A lone tryptophan, set in a strand among hydrophobic side chains, marked the site on the target, an RNA-binding protein from Betaproteobacteria. A 94-residue minibinder against this site was changed one residue at a time, and each mutant was compared with the best design so far, called the reference. All structures and effects on binding were computed, so they are plausible estimates rather than measurements.

Target sequence: MKLILSGLSPETDLERLSERMGHFGPVLGIEPIYEGDPERPWFIVDMDLPAGPATEVARRIDGIYFNDRFVHASVMLPMGNAS

Starting binder sequence: MSEKERERKEALEKLDELLESMGLSPEDKRELRTTVRIVLAYFYRHNVYRDIPAVRAEAEFLANQLYKNSPVLRAGFRELMSFYIRFLEEYRRQ

Structure prediction before any mutation:
């Protein structure tokens, strides 16, 4: 299941972010997306979690204060052709 | 330039034109422009654009997740994604 993290700095260390997200469950990878605004990237965190647990992780993260910023988190729908 | 990249570029150009016509504040336009560019980048990187039902479902889900507390941004995002879906339907008919 994939989570969208926003509000993080574009200089965010992906290894550090992966370690922190690993507290909540297995992290398969992190994809940064800068195409909208390089100063307002999204980080797509692919977690080996079902929809229920992944939604709870997003709820726990959404609105937390990290590295001088408020972080926002939500889930993405499972994609029908993502295989 | 690939057909995929051409399609994304054309879609973004048309979406930007629509966004500028919507009478939104500069801040709201910047927010929606940023989000739409990211979402389309994701859709094209992962070939989601090929599955219009998936695009429709994800767009509606994102509208409710990202903008649950902003009716103006939620409506604007929905309008932009509805246009994008029509663009995909028309592009595929060529």
């Amino acid at each position: 299941m994939k989570l969208i993290l926003s509000g993080l700095s574009p200089e965010t260390d992906l290894e550090r972010l992966s370690e922190r997200m690993g507290h909540f469950g297995p992290v398969l990878g992190i994809e940064p997306i800068y195409e909208g605004d390089p100063e307002r990237p999204w980080f797509i965190v692919d977690m080996d979690l079902p929809a229920g647990p992944a939604t709870e992780v997003a709820r726990r993260i959404d609105g937390i204060y990290f590295n001088d910023r408020f972080v926002h988190a939500s889930v993405m729908l499972p994609m029908g052709n993502a295989s | 330039m690939s057909e995929k990249e051409r399609e994304r570029k054309e879609a973004l150009e048309k979406l930007d034109e629509l966004l500028e016509s919507m009478g939104l504040s500069p801040e709201d336009k910047r927010e929606l422009r940023t989000t739409v560019r990211i979402v389309l980048a994701y859709f094209y990187r992962h070939n989601v654009y090929r599955d219009i039902p998936a695009v429709r479902a994800e767009a509606e889900f994102l509208a409710n997740q990202l903008y649950k507390n902003s009716p103006v941004l939620r409506a604007g995002f929905r309008e932009l994604m509805s246009f994008y879906i029509r663009f995909l339907e028309e592009y595929r008919r060529q």

In the starting model, the binder's second helix lay across target Trp42, Ile33 and Ile44 and reached the acidic Glu31 and Glu35. Its third helix covered target Val75, Met76 and Leu77 and also touched Trp42.

## Mutant 1: Q65E

Q65E placed a negative charge in the binder's third helix, where Gln65 had only grazed target Ser74. With this swap, the binder ended up with about the same predicted binding as the reference. Glu65 also grazed Ser74, suggesting that the position was too peripheral for the charge to matter. The change was not kept.

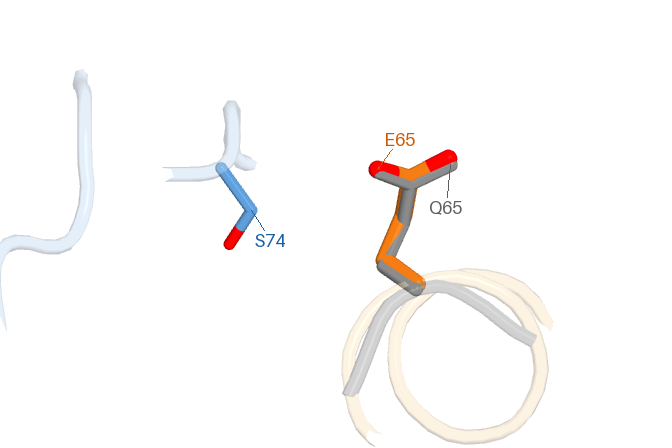
Q65E is shown near target Ser74, with the old side chain in gray, the new one in orange and the target in blue. Dashes in these pictures mark polar contacts in a single prediction; only those that persist from model to model count as bonds in the text.

## Mutant 2: Y42R

Y42R replaced Tyr42 in the binder's second helix, which had hydrogen-bonded to target Lys2 and packed against Ile33, Ile44 and Met76. Relative to the reference, the change was predicted to strongly disfavor complex formation. The binder could no longer be placed reliably on the target. Arginine probably suited the hydrophobic patch poorly and brought a like charge toward Lys2.

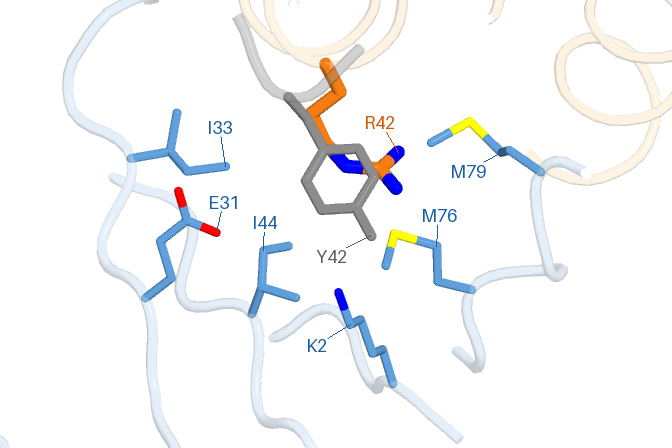
Y42R is shown with target Lys2, Ile33, Ile44 and Met76.

## Mutant 3: I38E

I38E put a carboxylate in the second helix, where binder Ile38 had rested on target Ile33, Gly36 and Trp42. So changed, the binder was expected to bind less strongly. Glu38 touched the same residues but lay close to target Glu35. Charge repulsion and the cost of removing water from a carboxylate were the likely penalties.

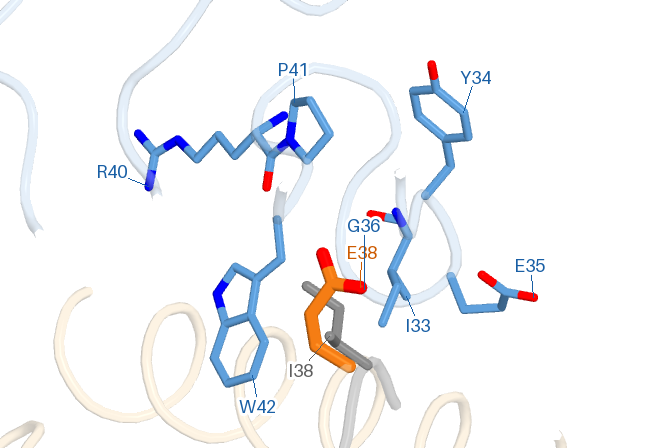
I38E is shown with target Ile33, Glu35, Gly36 and Trp42.

## Mutant 4: R37Q

R37Q exchanged binder Arg37, which lay against target Gly36 from the second helix, for a neutral amide. The mutant behaved in the model as a compromised binder. Gln37 still touched Gly36, so the contacts did not explain the decline.

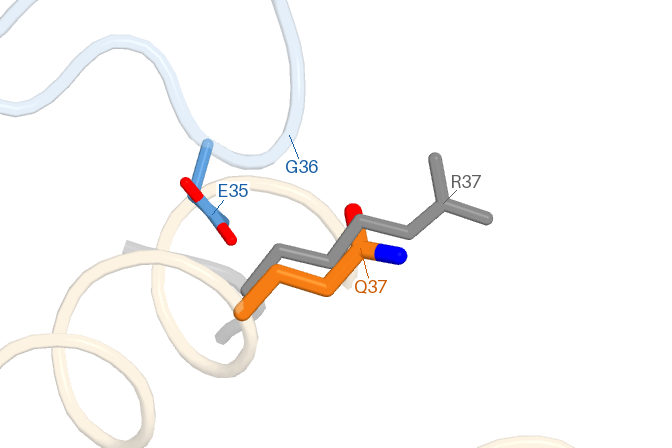
R37Q is shown beside target Glu35 and Gly36.

## Mutant 5: R45H

R45H shortened binder Arg45 in the second helix. The arginine had formed salt bridges with target Glu31 and Glu35, hydrogen-bonded to the Pro32 backbone and leaned on Ile33. The change was computed to be affinity-reducing. His45 hardly reached either glutamate, although binder His46 gained a contact with target Gly80. A shorter, mostly neutral side chain apparently could not bridge the acidic pair.

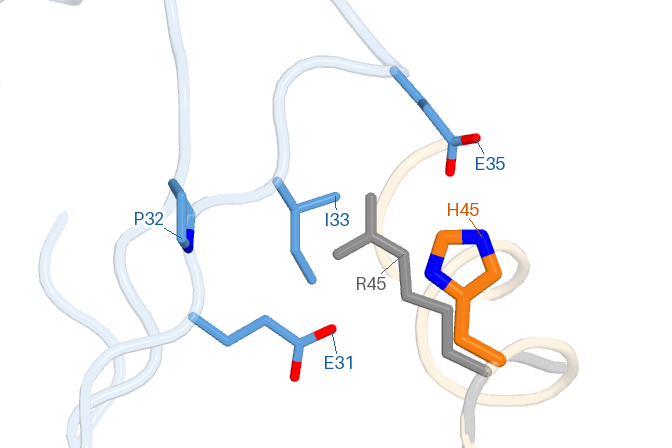
R45H is shown with target Glu31, Pro32, Ile33 and Glu35.

## Mutant 6: Y42I

Y42I substituted a branched aliphatic side chain for binder Tyr42, the partner of target Lys2, Ile33, Ile44 and Met76. With it in place, the binder was predicted to bind worse. Ile42 kept Ile33 and Ile44 and reached Trp42 and Met79, but lost Met76 and the hydrogen bond to Lys2. Elsewhere, binder Arg8 gained a salt bridge with target Glu35, and binder Glu58 lost its contact with Met76. Hydrophobicity seemed to supply only part of what the tyrosine's ring and hydroxyl offered.

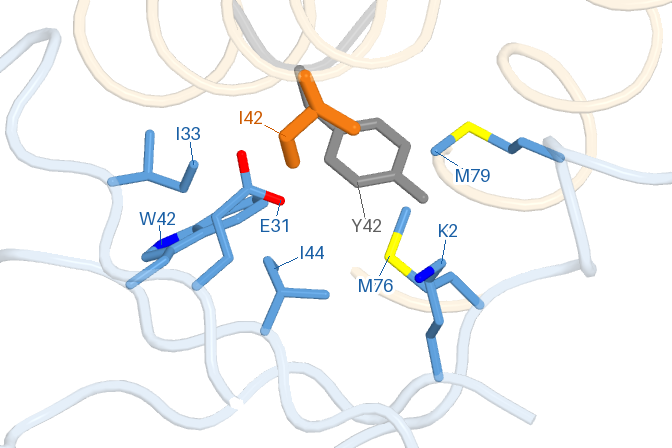
Y42I is shown with target Lys2, Ile33, Trp42, Ile44, Met76 and Met79.

## Mutant 7: R37T

R37T introduced a small, branched polar residue where binder Arg37 had touched target Gly36. The swap left modelled binding about level with the reference and was not kept. Thr37 lay against both Glu35 and Gly36, while binder Thr34 lost its contact with Gly36. A positive charge at position 37 therefore appeared dispensable.

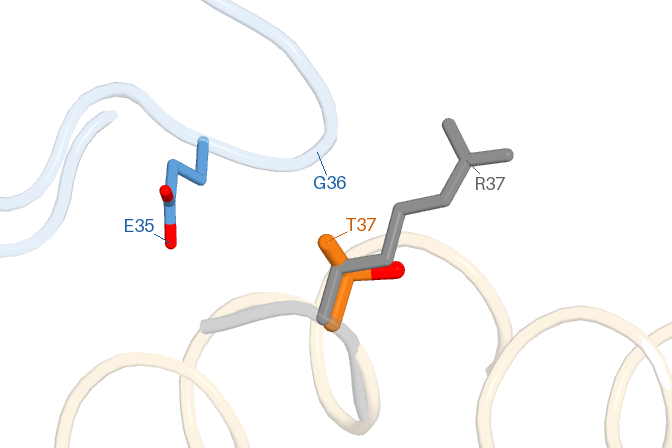
R37T is shown beside target Glu35 and Gly36.

## Mutant 8: D51P

D51P altered binder Asp51, a loop residue with no persistent target contact. Compared with the reference, the change disfavored complex formation in the model. Pro51 made no lasting contact either, but packing was lost between binder His46 and target Glu31, binder Val48 and target Met79, and binder Glu58 and target Met76. Proline's restricted backbone may have reshaped the loop and shifted the flanking helices.

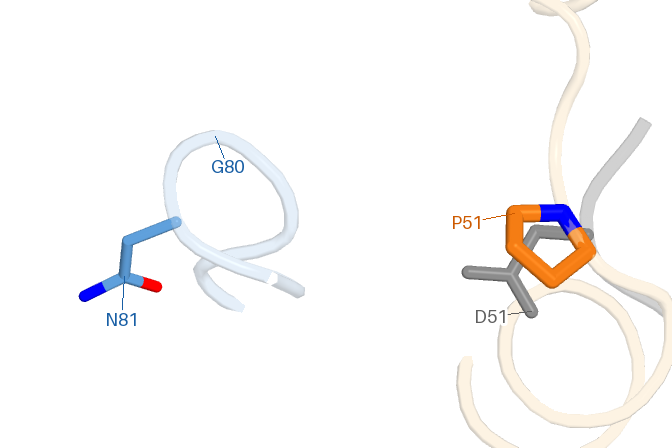
D51P is shown with target Gly80 and Asn81.

## Mutant 9: R37H

R37H put an imidazole ring in place of binder Arg37, next to target Gly36. With this change, the binder was expected to bind more strongly, and it became the reference. His37 retained the Gly36 contact, binder Arg33 gained a hydrogen bond to the Gly36 backbone, and binder Thr34 no longer touched that glycine. Removal of the charge could not alone explain the gain, since glutamine and threonine had not helped. The flat ring may have fitted this target loop better.

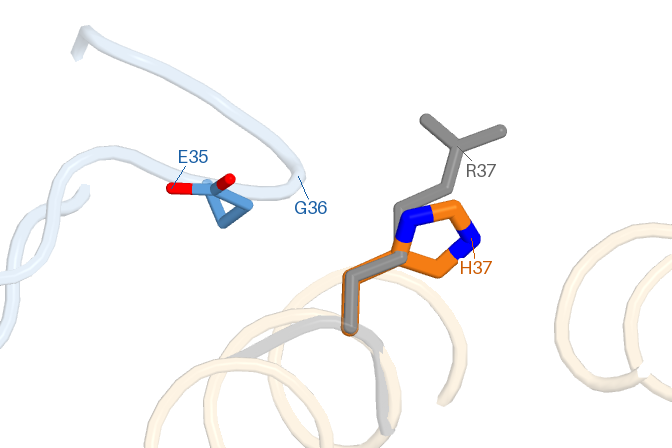
R37H is shown beside target Glu35 and Gly36.

## Mutant 10: H46E

H46E introduced an acid late in the second helix, where binder His46 had packed against and hydrogen-bonded to target Glu31. The mutant behaved as a severely compromised binder in the prediction, which yielded no dependable bound arrangement. Replacing a hydrogen-bond donor with a carboxylate probably turned attraction to Glu31 into repulsion.

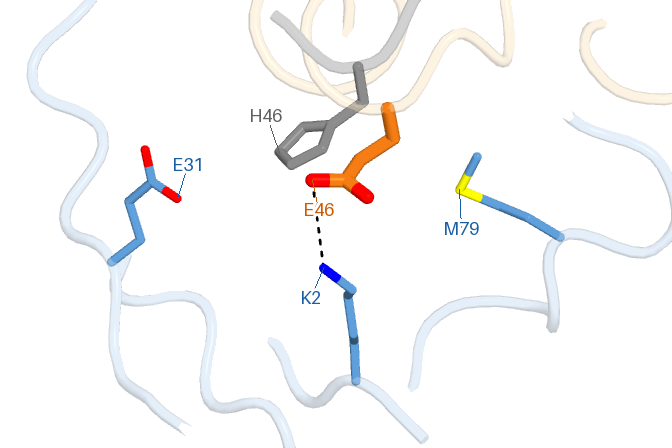
H46E is shown with target Lys2, Glu31 and Met79.

## Mutant 11: A41H

A41H enlarged binder Ala41, a second-helix residue that sat against target Glu35. The change was computed to be sharply affinity-reducing. His41 touched Ile33 and Glu35, but binder Arg33 and Arg45 lost their hydrogen bonds to the backbones of target Gly36 and Pro32, respectively. Binder Arg30 also lost contact with target Arg40. The ring likely needed more room than was available and pushed the helix out of position.

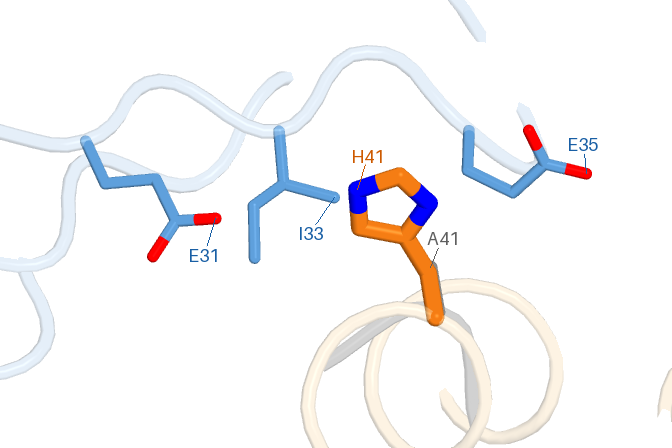
A41H is shown with target Glu31, Ile33 and Glu35.

## Mutant 12: E58F

E58F placed an aromatic ring in the third helix. In the reference, binder Glu58 had hydrogen-bonded to the backbone of target Leu77 and touched Leu77 and Met79. With phenylalanine there, the binder was predicted to bind worse. Phe58 contacted only Met76, and the bond from binder Arg33 to target Gly36 disappeared. A bulky nonpolar group may have been ill suited to this stretch of exposed backbone.

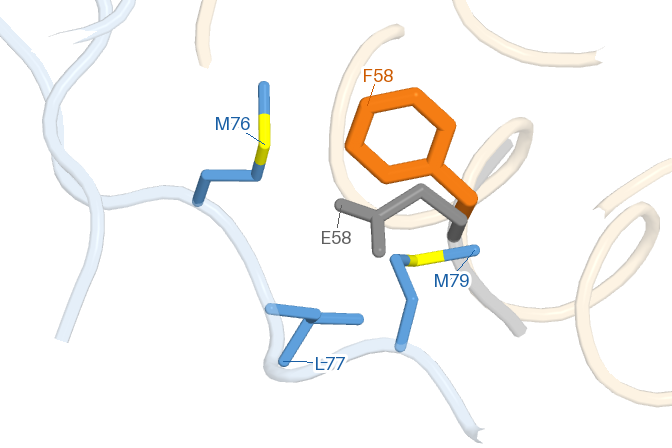
E58F is shown with target Met76, Leu77 and Met79.

## Mutant 13: R30W

R30W replaced binder Arg30 in the second helix, which in the reference formed a salt bridge with target Asp37 but also lay against the like-charged Arg40. After the swap, predicted binding ended up much like that of the reference, which was retained. Trp30 packed against and hydrogen-bonded to Asp37, and binder Glu31 gained a salt bridge with target Arg40. These gains and the relief of repulsion may have balanced the lost ion pair.

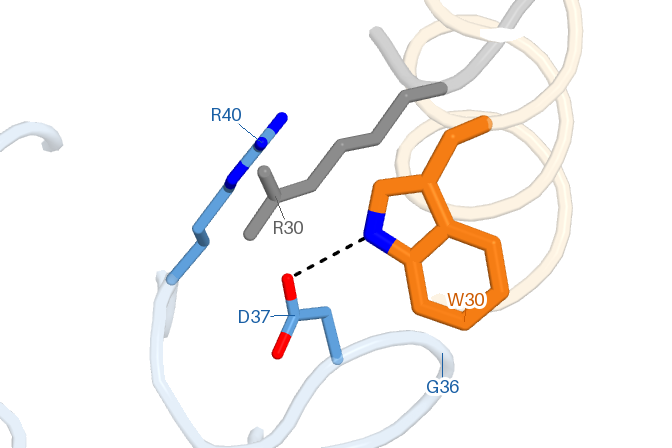
R30W is shown with target Gly36, Asp37 and Arg40.

## Mutant 14: T34N

T34N introduced an amide in the second helix, where binder Thr34 had rested against target Asp37. Relative to the reference, the change was predicted to favor complex formation, and it was carried forward with R37H. Asn34 hydrogen-bonded to the backbones of target Asp37 and Arg40. Binder Arg30 lost its salt bridge with Asp37 and its packing against Arg40, and binder Arg33 lost its bond to Gly36. The amide's hold on the loop backbone apparently outweighed these losses.

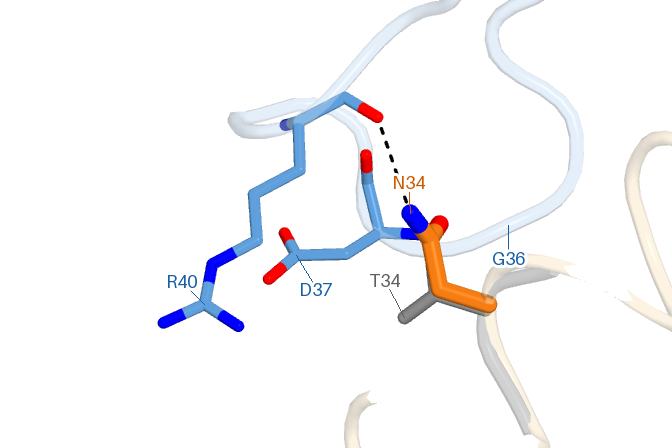
T34N is shown with target Gly36, Asp37 and Arg40.

## Mutant 15: R45H

R45H was made again in the new reference, where binder Arg45 still engaged target Glu31, Glu35, Ile33 and the Pro32 backbone. The resulting binder was expected to bind less strongly. His45 only brushed Glu31, and a new salt bridge from binder Arg8 to target Glu35 evidently did not compensate. The same outcome in two backgrounds supported a need for arginine's reach and charge.

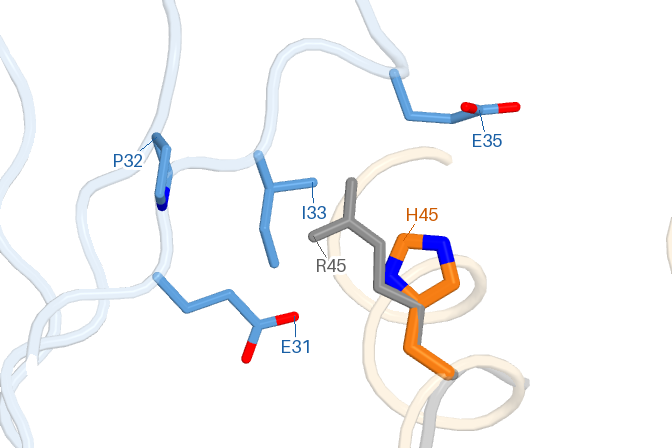
R45H is shown among target Glu31, Pro32, Ile33 and Glu35.

## Mutant 16: E58D

E58D removed one methylene from binder Glu58, which now touched target Met76, Leu77 and Met79 and hydrogen-bonded to the Leu77 backbone. The mutant behaved in the model as roughly equivalent to the reference and was not kept. Asp58 retained only the Met79 contact. Because the backbone bond was lost here at no clear cost, its loss alone was unlikely to explain the E58F result.

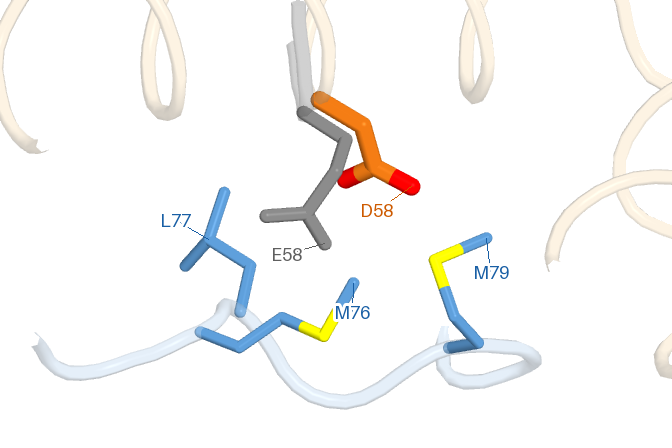
E58D is shown with target Met76, Leu77 and Met79.

## Mutant 17: E58Q

E58Q neutralized binder Glu58 while preserving the length with which it had reached target Met76, Leu77 and Met79. The change was computed to be affinity-enhancing and was kept. Gln58 maintained those contacts and the hydrogen bond to the Leu77 backbone, while binder Phe43 gained contact with Met79. A neutral amide probably satisfied the backbone without the cost of holding a charge among hydrophobic side chains.

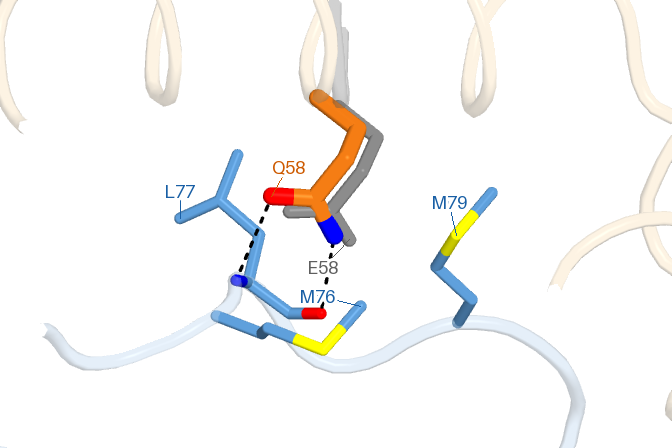
E58Q is shown with target Met76, Leu77 and Met79.

## Final design and target preferences

The best design combined T34N, R37H and E58Q. It was predicted to bind far better than the starting design, and its interface was modelled with confidence.

Final binder sequence: MSEKERERKEALEKLDELLESMGLSPEDKRELRNTVHIVLAYFYRHNVYRDIPAVRAQAEFLANQLYKNSPVLRAGFRELMSFYIRFLEEYRRQ

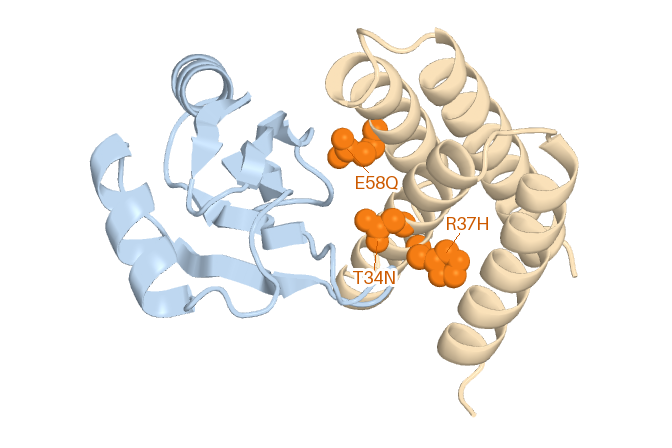
The final complex is shown with the target in pale blue, the binder in pale orange and the side chains changed by T34N, R37H and E58Q as orange spheres.

The predictions favored a hydrophobic center, with binder Ile38 on target Ile33 and Trp42, and binder Tyr42 covering Ile33, Ile44 and Met76 while bonding to Lys2. Binder Thr35, Val39 and Leu66 also surrounded Trp42, Phe61 covered target Val75 to Leu77, and Phe43 and Val48 met target Met79, although these positions were not varied.

At the target's acidic edge, Glu31 and Glu35, the models preferred a long cation at binder position 45, a hydrogen-bond donor at 46 and a small residue at 41. Exposed target backbone was best served by the neutral amides of binder Asn34 and Gln58. Histidine was favored at binder position 37 for less certain reasons, while positions 30 and 65 tolerated the changes tried.

The predictions argued against charges at binder positions 38 and 42, an acid at 46, added bulk at 41, an aromatic ring at 58 and proline at loop position 51. They also disfavored the shorter replacements tried for binder Tyr42 and Arg45, each of which combined packing with specific polar bonds to the target.